Scientist: The target is a spore coat protein from Bacillota: MNNQGLAIHEKAELHEMLVFKTNCLNKSQVAQNMVQDTQLKSLLQQDVQASKQSITTLQGLLNQ

The starting antibody Fv, numbered sequentially along each chain, is: VH: QVQLVQSGAEVKKPGASVKVSCKVSGYTVGNLYTHWVRQAPGKGLEWMGGFWSDVNVTIYAQKFQGRVTMTEDTSTDTAYMELSSLRSEDTAVYYCATPDPESGSIFTMDPWGRGTLVTVSS VL: QSALTQPPSASGSPGQSVTISCTGTSSDIGGYSYVSWYQQHPGKAPKLMIYEDSKRPSGVPDRFSGSKSGNTASLTVSGLQAEDEADYYCSSYDFHVPEFVFGTGTKVTVL

This is the structural model for those sequences.
């Protein structure tokens, strides 16, 4: 049957997204160490976890 | 202060594999982000790949695809690079580096380990 | 192997300025990639001098400056000192391959 893999340009666009999401994730984790406000730390942690999930899913799509 | 301590120099025969370690200390974020770069004698810098263990993201440079494996042991904060099917052209100093811990940018490599010389000879 | 193009050498007298170019393509420097610059003295590991095109890490003197336009990034070292004699490499991410790439390297000599 048909292979429904990503087109070349779709892979490139998703890979660009992966790289920038990973960069943002790492920067956010560094920023958490600098933030003293407990509520902001908690919001950053939630964002970090959601970003990790999104990156893992995106990596899985790219490796198909 | 982030410090990277690499394993010692190795001499290998063609066809063998080498596994270089990079222990990271002083890193407060809790997860390793590691670049691997090599430099043949008298030559320029050559990026081999990166492994971001927190999200299990690995990117290998095209030239090394199929010969390189990058892993990490989070219990010891040690990153590993294994290069197989060695040839004389693989003789080089192998460096590990992390993204700059001040900025967090994965587009950076600082600090670096002091390098591990791998010599491949018959 | 694809690499960013740098001049093989550059030189200046103490107190003068040297500018090193780093030319890539629309898939790396001309895309959305950040450019970093590294200094390497003989026998030593590289040291980050510029990141995100034009920013200096703590401890890097302000006589080191970076810029980017189109497919070309530039490193300028003003007020040259003997210690600036080293090899200099740019780096960028090529989104098409994909991989990080280094420039071919520039040996700076202080006359």
């Amino acid at each position: 049957m048909n292979n429904q893999g990503l087109a070349i340009h779709e892979k490139a666009e998703l890979h660009e997204m992966l790289v920038f999401k990973t960069n943002c994730l790492n920067k956010s984790q560094v920023a958490q160490n600098m933030v003293q406000d407990t509520q902001l730390k908690s919001l950053l942690q939630q964002d970090v976890q959601a970003s990790k999930q999104s990156i893992t899913t995106l990596q899985g799509l790219l490796n198909q | 202060q982030v410090q990277l301590v690499q394993s010692g120099a190795e001499v290998k025969k063609p066809g063998a594999s080498v596994k270089v370690s990079c222990k990271v200390s002083g890193y407060t974020v809790g997860n390793l982000y590691t670049h691997w770069v090599r430099q043949a004698p008298g030559k320029g810098l050559e990026w081999m790949g990166g492994f971001w263990s927190d999200v299990n993201v690995t990117i290998y440079a095209q030239k090394f695809q199929g010969r390189v494996t990058m892993t990490e042991d989070t219990s010891t904060d040690t990153a590993y690079m294994e290069l197989s099917s060695l040839r004389s052209e693989d003789t080089a100093v192998y460096y590990c580096a992390t993204p700059d811990p001040e900025s967090g940018s994965i587009f950076t490599m600082d600090p670096w380990g002091r390098g591990t010389l791998v010599t491949v000879s018959s | 192997q694809s690499a960013l193009t740098q001049p093989p050498s550059a030189s200046g007298s103490p107190g003068q300025s040297v500018t090193i170019s780093c030319t890539g393509t629309s898939s790396d420097i001309g895309g959305y990639s950040y450019v970093s610059w590294y200094q390497q003295h003989p026998g030593k590991a590289p040291k980050l001098m510029i990141y995100e095109d034009s920013k200096r890490p703590s401890g890097v003197p302000d006589r080191f400056s970076g810029s980017k336009s189109g497919n070309t990034a530039s490193l300028t070292v003003s007020g040259l000192q003997a210690e600036d004699e080293a090899d200099y490499y740019c780096s960028s991410y090529d989104f098409h391959v994909p991989e990080f790439v280094f420039g071919t390297g520039t040996k700076v000599t202080v006359l």

Colleague: All structures and binding effects here are computed, so they are plausible estimates rather than measurements.

Scientist: The first mutant swaps heavy Y to F at position 33, N to D at 56 and P to F at 101. What happens?

Colleague: Y33 rests against target N26, while N56 and P101 graze target Q59 and V30. Predicted affinity increases, making this the working design. F33 and D56 form backbone hydrogen bonds with N26 and Q59, and heavy N31 and S103 gain others with target Q29 and K27. The loops may sit more snugly, though no single swap can be credited.

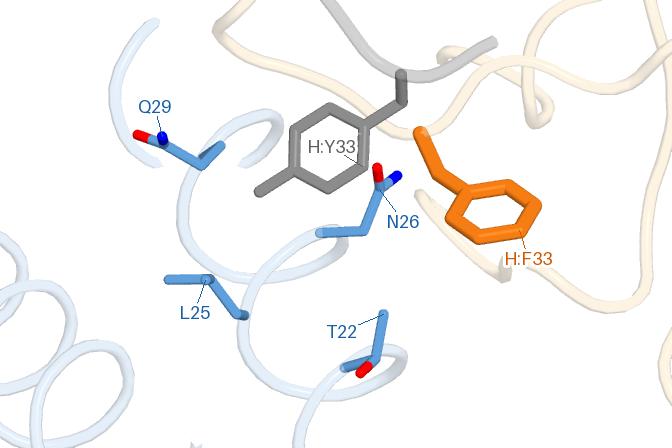
Heavy Y to F at position 33 beside target T22, L25, N26 and Q29, with old side chains gray, new ones orange and target residues blue. Only one of the repeated predictions is pictured each time, with dashes for its possible hydrogen bonds; some don't hold up in repeat predictions, and the text doesn't count them.

Scientist: What about heavy F to Y at position 33, I to Y at 59 and S to A at 103?

Colleague: F33 and S103 have those bonds to target N26 and K27, and I59 brushes target H15. Computed binding goes down sharply. No reliable pose emerges, so contacts cannot explain why.

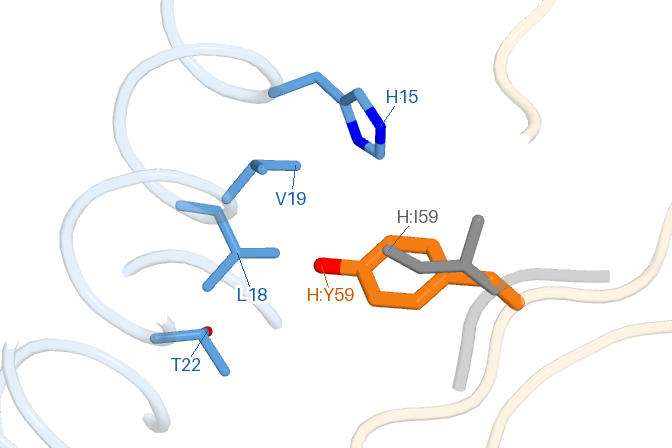
Heavy I to Y at position 59 near target H15, L18, V19 and T22.

Scientist: And heavy D to N at position 54 and F to Y at 107, with light P to N at 98?

Colleague: D54 lies just within reach of target K52, F107 contacts target F20 and N23, and P98 meets target H15. This is predicted to be severely damaging. The placement is uncertain, but removing a charge near lysine or burying a hydroxyl could be costly.

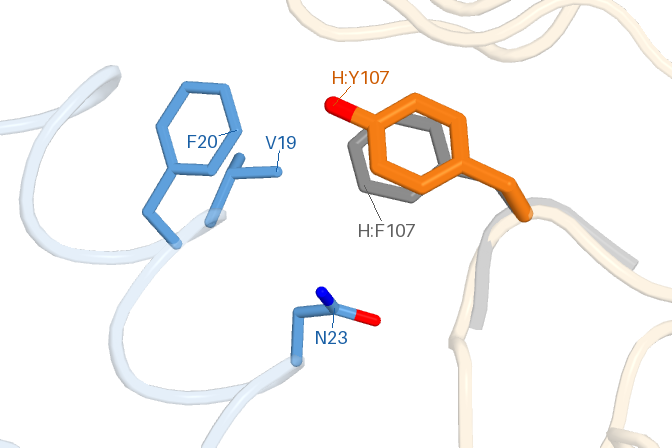
Heavy F to Y at position 107, overlaid on the earlier design's pose, with target V19, F20 and N23.

Scientist: Next is heavy W to L at position 52, with light G to R at 31.

Colleague: W52 spans target T22, L25, N26 and Q29, while G31 has no stable contact. The modelled interface improves, and both swaps enter the working design. L52 keeps only L25, but R31 forms a salt bridge with target E16, and heavy Y27 and F33 gain target N33 and T22. Charge pairing may help, as may room left by the tryptophan.

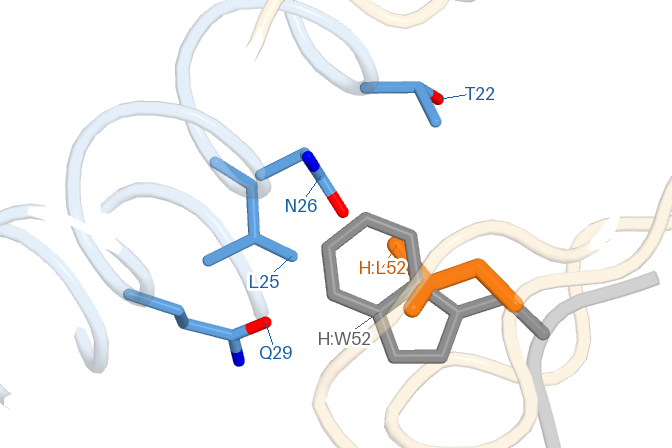
Heavy W to L at position 52 among target T22, L25, N26 and Q29.

Scientist: How about heavy T to S at position 28 and N to Q at 31, plus light S to N at 33?

Colleague: Of these, only N31 consistently touches the target, at Q29. The mutant is predicted to be tolerated, with little change, and the working design stays. The longer Q31 adds a hydrogen bond to target N33 without evident net benefit; the other two remain uninvolved.

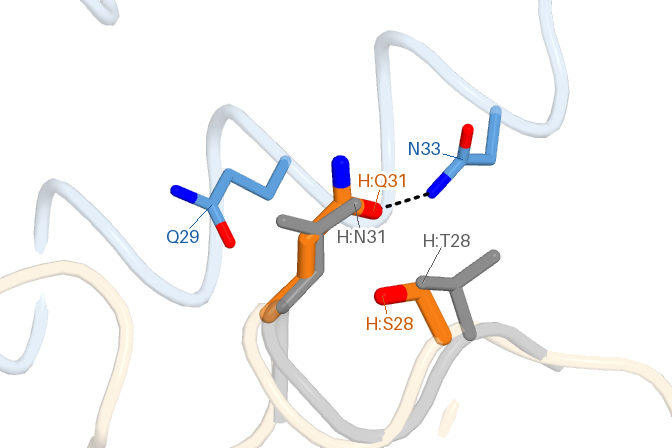
Heavy N to Q at position 31 and T to S at 28, with target Q29 and N33.

Scientist: Suppose heavy N goes to F at position 31, I to L at 59 and F to A at 107?

Colleague: N31 leans on target Q29, I59 skims target H15 and V19, and F107 covers target V19 and N23. Predicted affinity decreases steeply. F31 keeps Q29, but L59 and A107 lose contact, and light Y32 leaves target E16 and F20. Alanine probably leaves a hydrophobic gap.

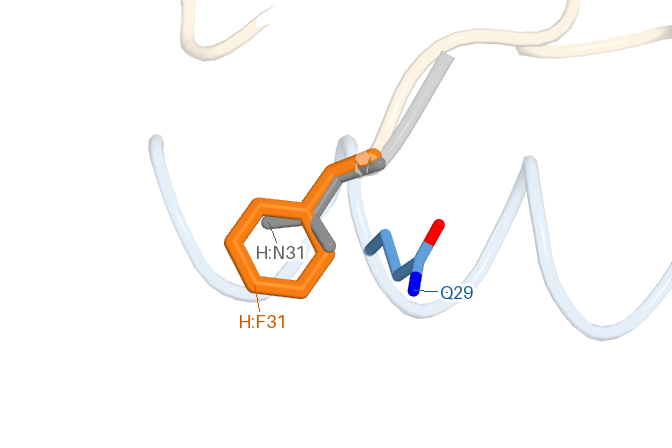
Heavy N to F at position 31 beside target Q29.

Scientist: Then heavy Y to I at position 27, N to D at 31 and G to I at 104?

Colleague: Y27 hydrogen-bonds to target Q29 and N33, N31 touches Q29, and G104 has a backbone bond to target N26. The result is computed to be highly unfavorable. D31 holds Q29, but I27 disengages. I104 reaches target K27 and V30, yet the backbone bonds at heavy 103 and 104 vanish, suggesting a distorted loop.

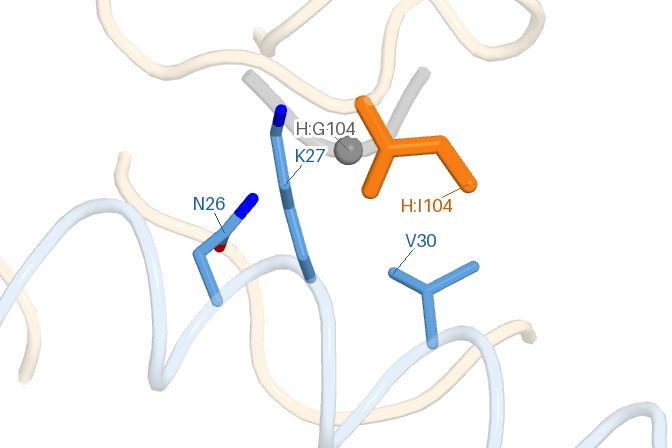
Heavy G to I at position 104 with target N26, K27 and V30.

Scientist: What of heavy N to M at position 31 and F to V at 33, with light Y to F at 93?

Colleague: N31 meets target Q29, F33 engages target T22 and N26, and Y93 hydrogen-bonds to target H15 while touching V19. The modelled interface deteriorates badly. M31 retains Q29, but V33 and F93 lose their partners. Valine is probably too short, and phenylalanine lacks the hydroxyl for H15.

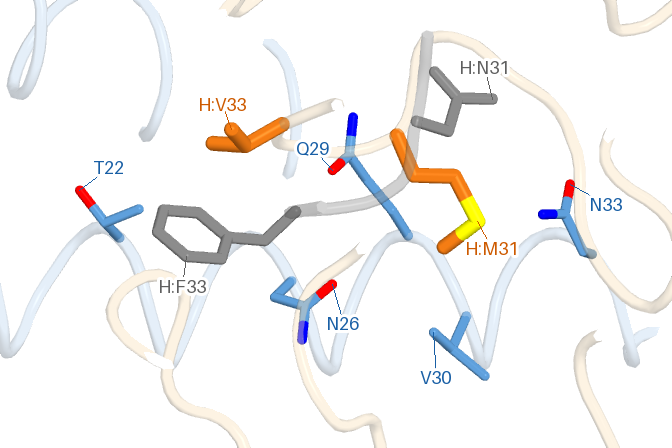
Heavy N to M at position 31 and F to V at 33, with target T22, N26, Q29, V30 and N33.

Scientist: Now heavy N to Q at position 31 and T to K at 58, with light P to K at 98?

Colleague: N31 sits against target Q29 and P98 against target H15; T58 has no steady partner. This is predicted to be advantageous and becomes the working design. Q31 hydrogen-bonds to Q29 and target N33, K98 keeps H15, and K58 stays clear. Heavy L52 also gains target T22. Glutamine's reach may help, but it brought no net gain earlier, so the accompanying swaps may matter.

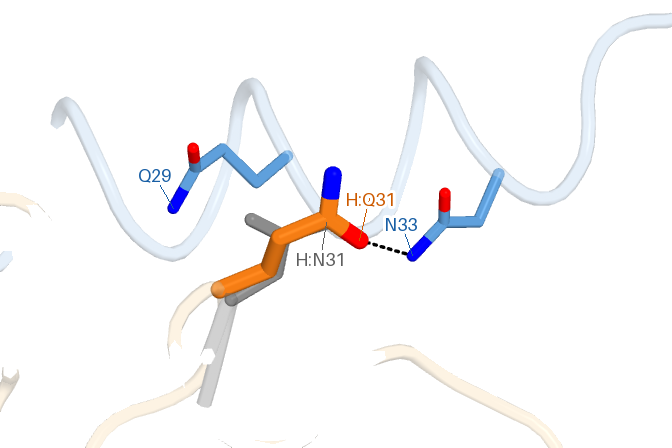
Heavy N to Q at position 31 with target Q29 and N33.

Scientist: What follows from heavy G to F at position 104 and I to V at 106, plus light K to R at 98?

Colleague: G104 bonds to target N26, I106 nestles against target T22, N23 and N26, and K98 touches target H15. Computed binding goes down. F104 adds target K27, V30 and M34, and R98 keeps H15, but V106 loses T22 and heavy F101 loses V30. The new ring may displace useful packing.

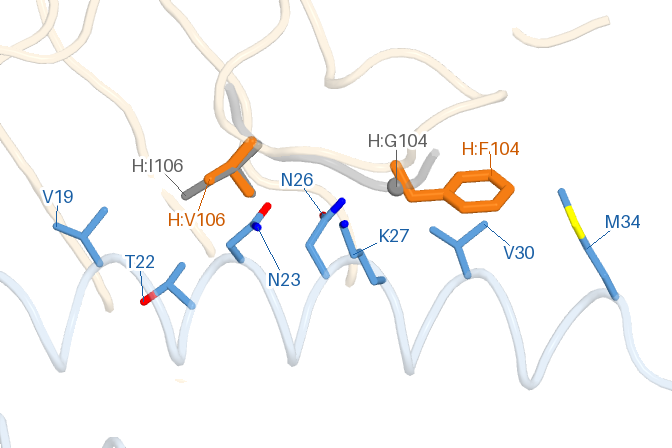
Heavy I to V at position 106 and G to F at 104, with target V19, T22, N23, N26, K27, V30 and M34.

Scientist: And heavy Y to F at position 27, S to N at 105 and F to M at 107?

Colleague: Y27 now only grazes target N33, S105 brushes target N23 and K27, and F107 lies on target V19 and N23. Predicted affinity is essentially unchanged, so the working design stands. F27 packs against target V30 and N33, and N105 against K27, perhaps offsetting M107's faint contact and the loss of heavy S103's bond.

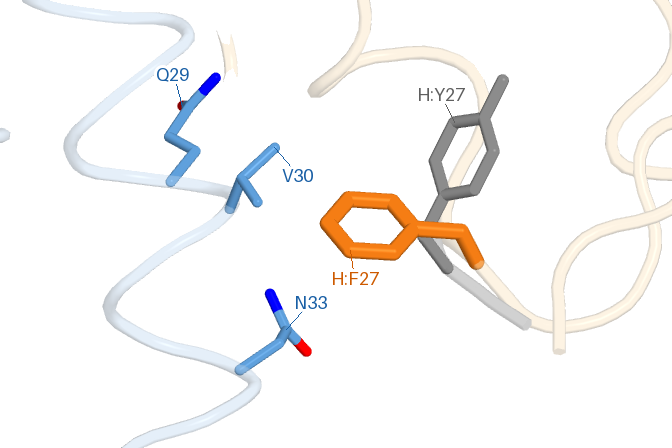
Heavy Y to F at position 27 near target Q29, V30 and N33.

Scientist: How about heavy Q to N at position 31 and V to K at 57?

Colleague: Q31 bonds to target Q29 and N33; V57 lightly touches target L18, T22, I55 and Q59. These swaps are computed to be unfavorable. The shorter N31 touches Q29 but loses both bonds, while K57 contacts only Q59. Lysine may also suit that partly hydrophobic patch poorly.

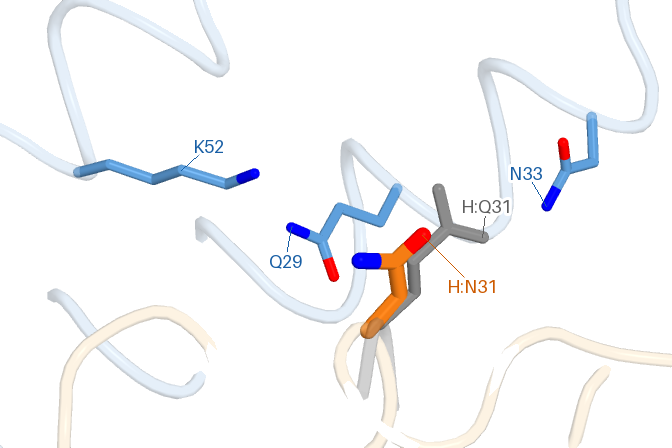
Heavy Q to N at position 31 with target Q29, N33 and K52.

Scientist: Consider heavy G to D at position 104 and F to L at 107, with light Y to S at 32.

Colleague: G104 bonds to target N26, F107 contacts target V19 and N23, and Y32 bonds to target E16 and covers F20. Predicted affinity decreases greatly. D104 keeps its bond and adds target K27 and V30, but L107 hardly reaches its partners and S32 loses both. Removing two aromatic rings probably strips away important packing.

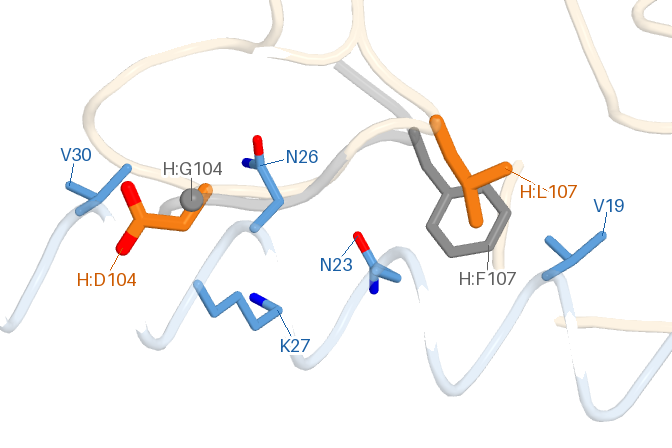
Heavy G to D at position 104 and F to L at 107, with target V19, N23, N26, K27 and V30.

Scientist: What about heavy L to D at position 52, V to I at 55 and G to L at 104?

Colleague: L52 contacts target T22 and L25, V55 fits against target L25, K52 and I55, and G104 bonds to target N26. Computed binding goes down drastically. There is no dependable pose to interpret, though burying aspartate beside L25 is a plausible penalty.

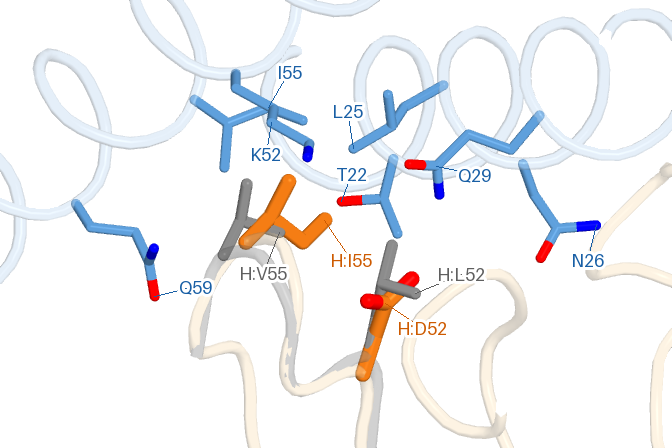
Heavy V to I at position 55 and L to D at 52, overlaid on the earlier design's pose, with target T22, L25, N26, Q29, K52, I55 and Q59.

Scientist: And heavy S to Y at position 103 with G to Y at 104?

Colleague: The old residues make backbone bonds to target K27 and N26. The modelled interface deteriorates. Both bonds survive and Y104 adds packing on target K27, V30 and M34, but heavy Q31 and F33 lose their backbone bonds. Bulk here may nudge the neighboring loop aside.

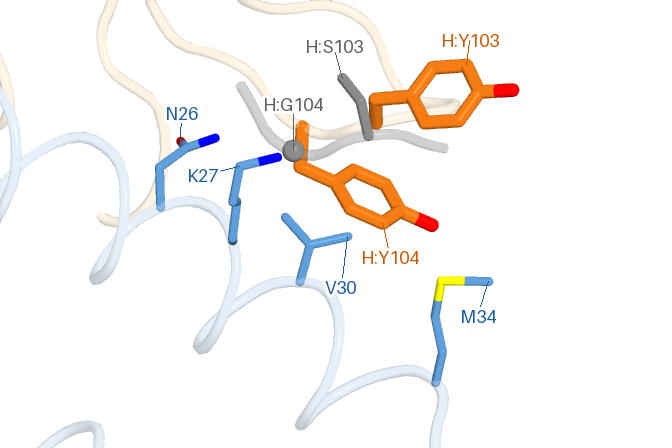
Heavy S to Y at position 103 and G to Y at 104, with target N26, K27, V30 and M34.

Scientist: Which design is best overall?

Colleague: The ninth mutant, with far better predicted binding than the start and a confidently modelled interface. It carries heavy Q31, F33, L52, D56, K58 and F101, plus light R31 and K98: VH: QVQLVQSGAEVKKPGASVKVSCKVSGYTVGQLFTHWVRQAPGKGLEWMGGFLSDVDVKIYAQKFQGRVTMTEDTSTDTAYMELSSLRSEDTAVYYCATPDFESGSIFTMDPWGRGTLVTVSS VL: QSALTQPPSASGSPGQSVTISCTGTSSDIGRYSYVSWYQQHPGKAPKLMIYEDSKRPSGVPDRFSGSKSGNTASLTVSGLQAEDEADYYCSSYDFHVKEFVFGTGTKVTVL

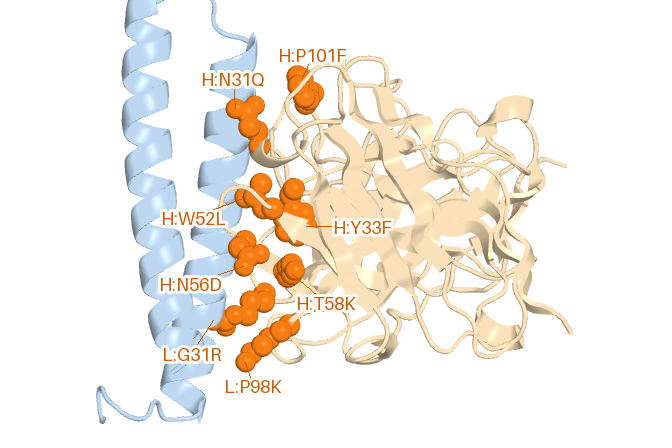
The final complex, with the target pale blue, the binder pale orange and side chains differing from the start as orange spheres.

Scientist: So what does this target want?

Colleague: The predictions favor hydrophobic cover along its helices: heavy F33, L52, V55 and I106 around target T22 and L25, heavy F101 on V30 and M34, and heavy F107 with light Y32 and F95 around V19 and F20. They also favor matched polar partners: light R31 for target E16, light Y93 for H15, heavy D54 for K52, and heavy Q31 for Q29 and N33.

Heavy 104 seems best left as glycine, since every mutant replacing it has lower predicted affinity, even when that position gains contacts. Avoid charge at heavy 52 and small side chains at heavy 33, heavy 107 or light 32, although methionine at heavy 107 is tolerated in one combination. Because the swaps come in groups, each preference remains an inference.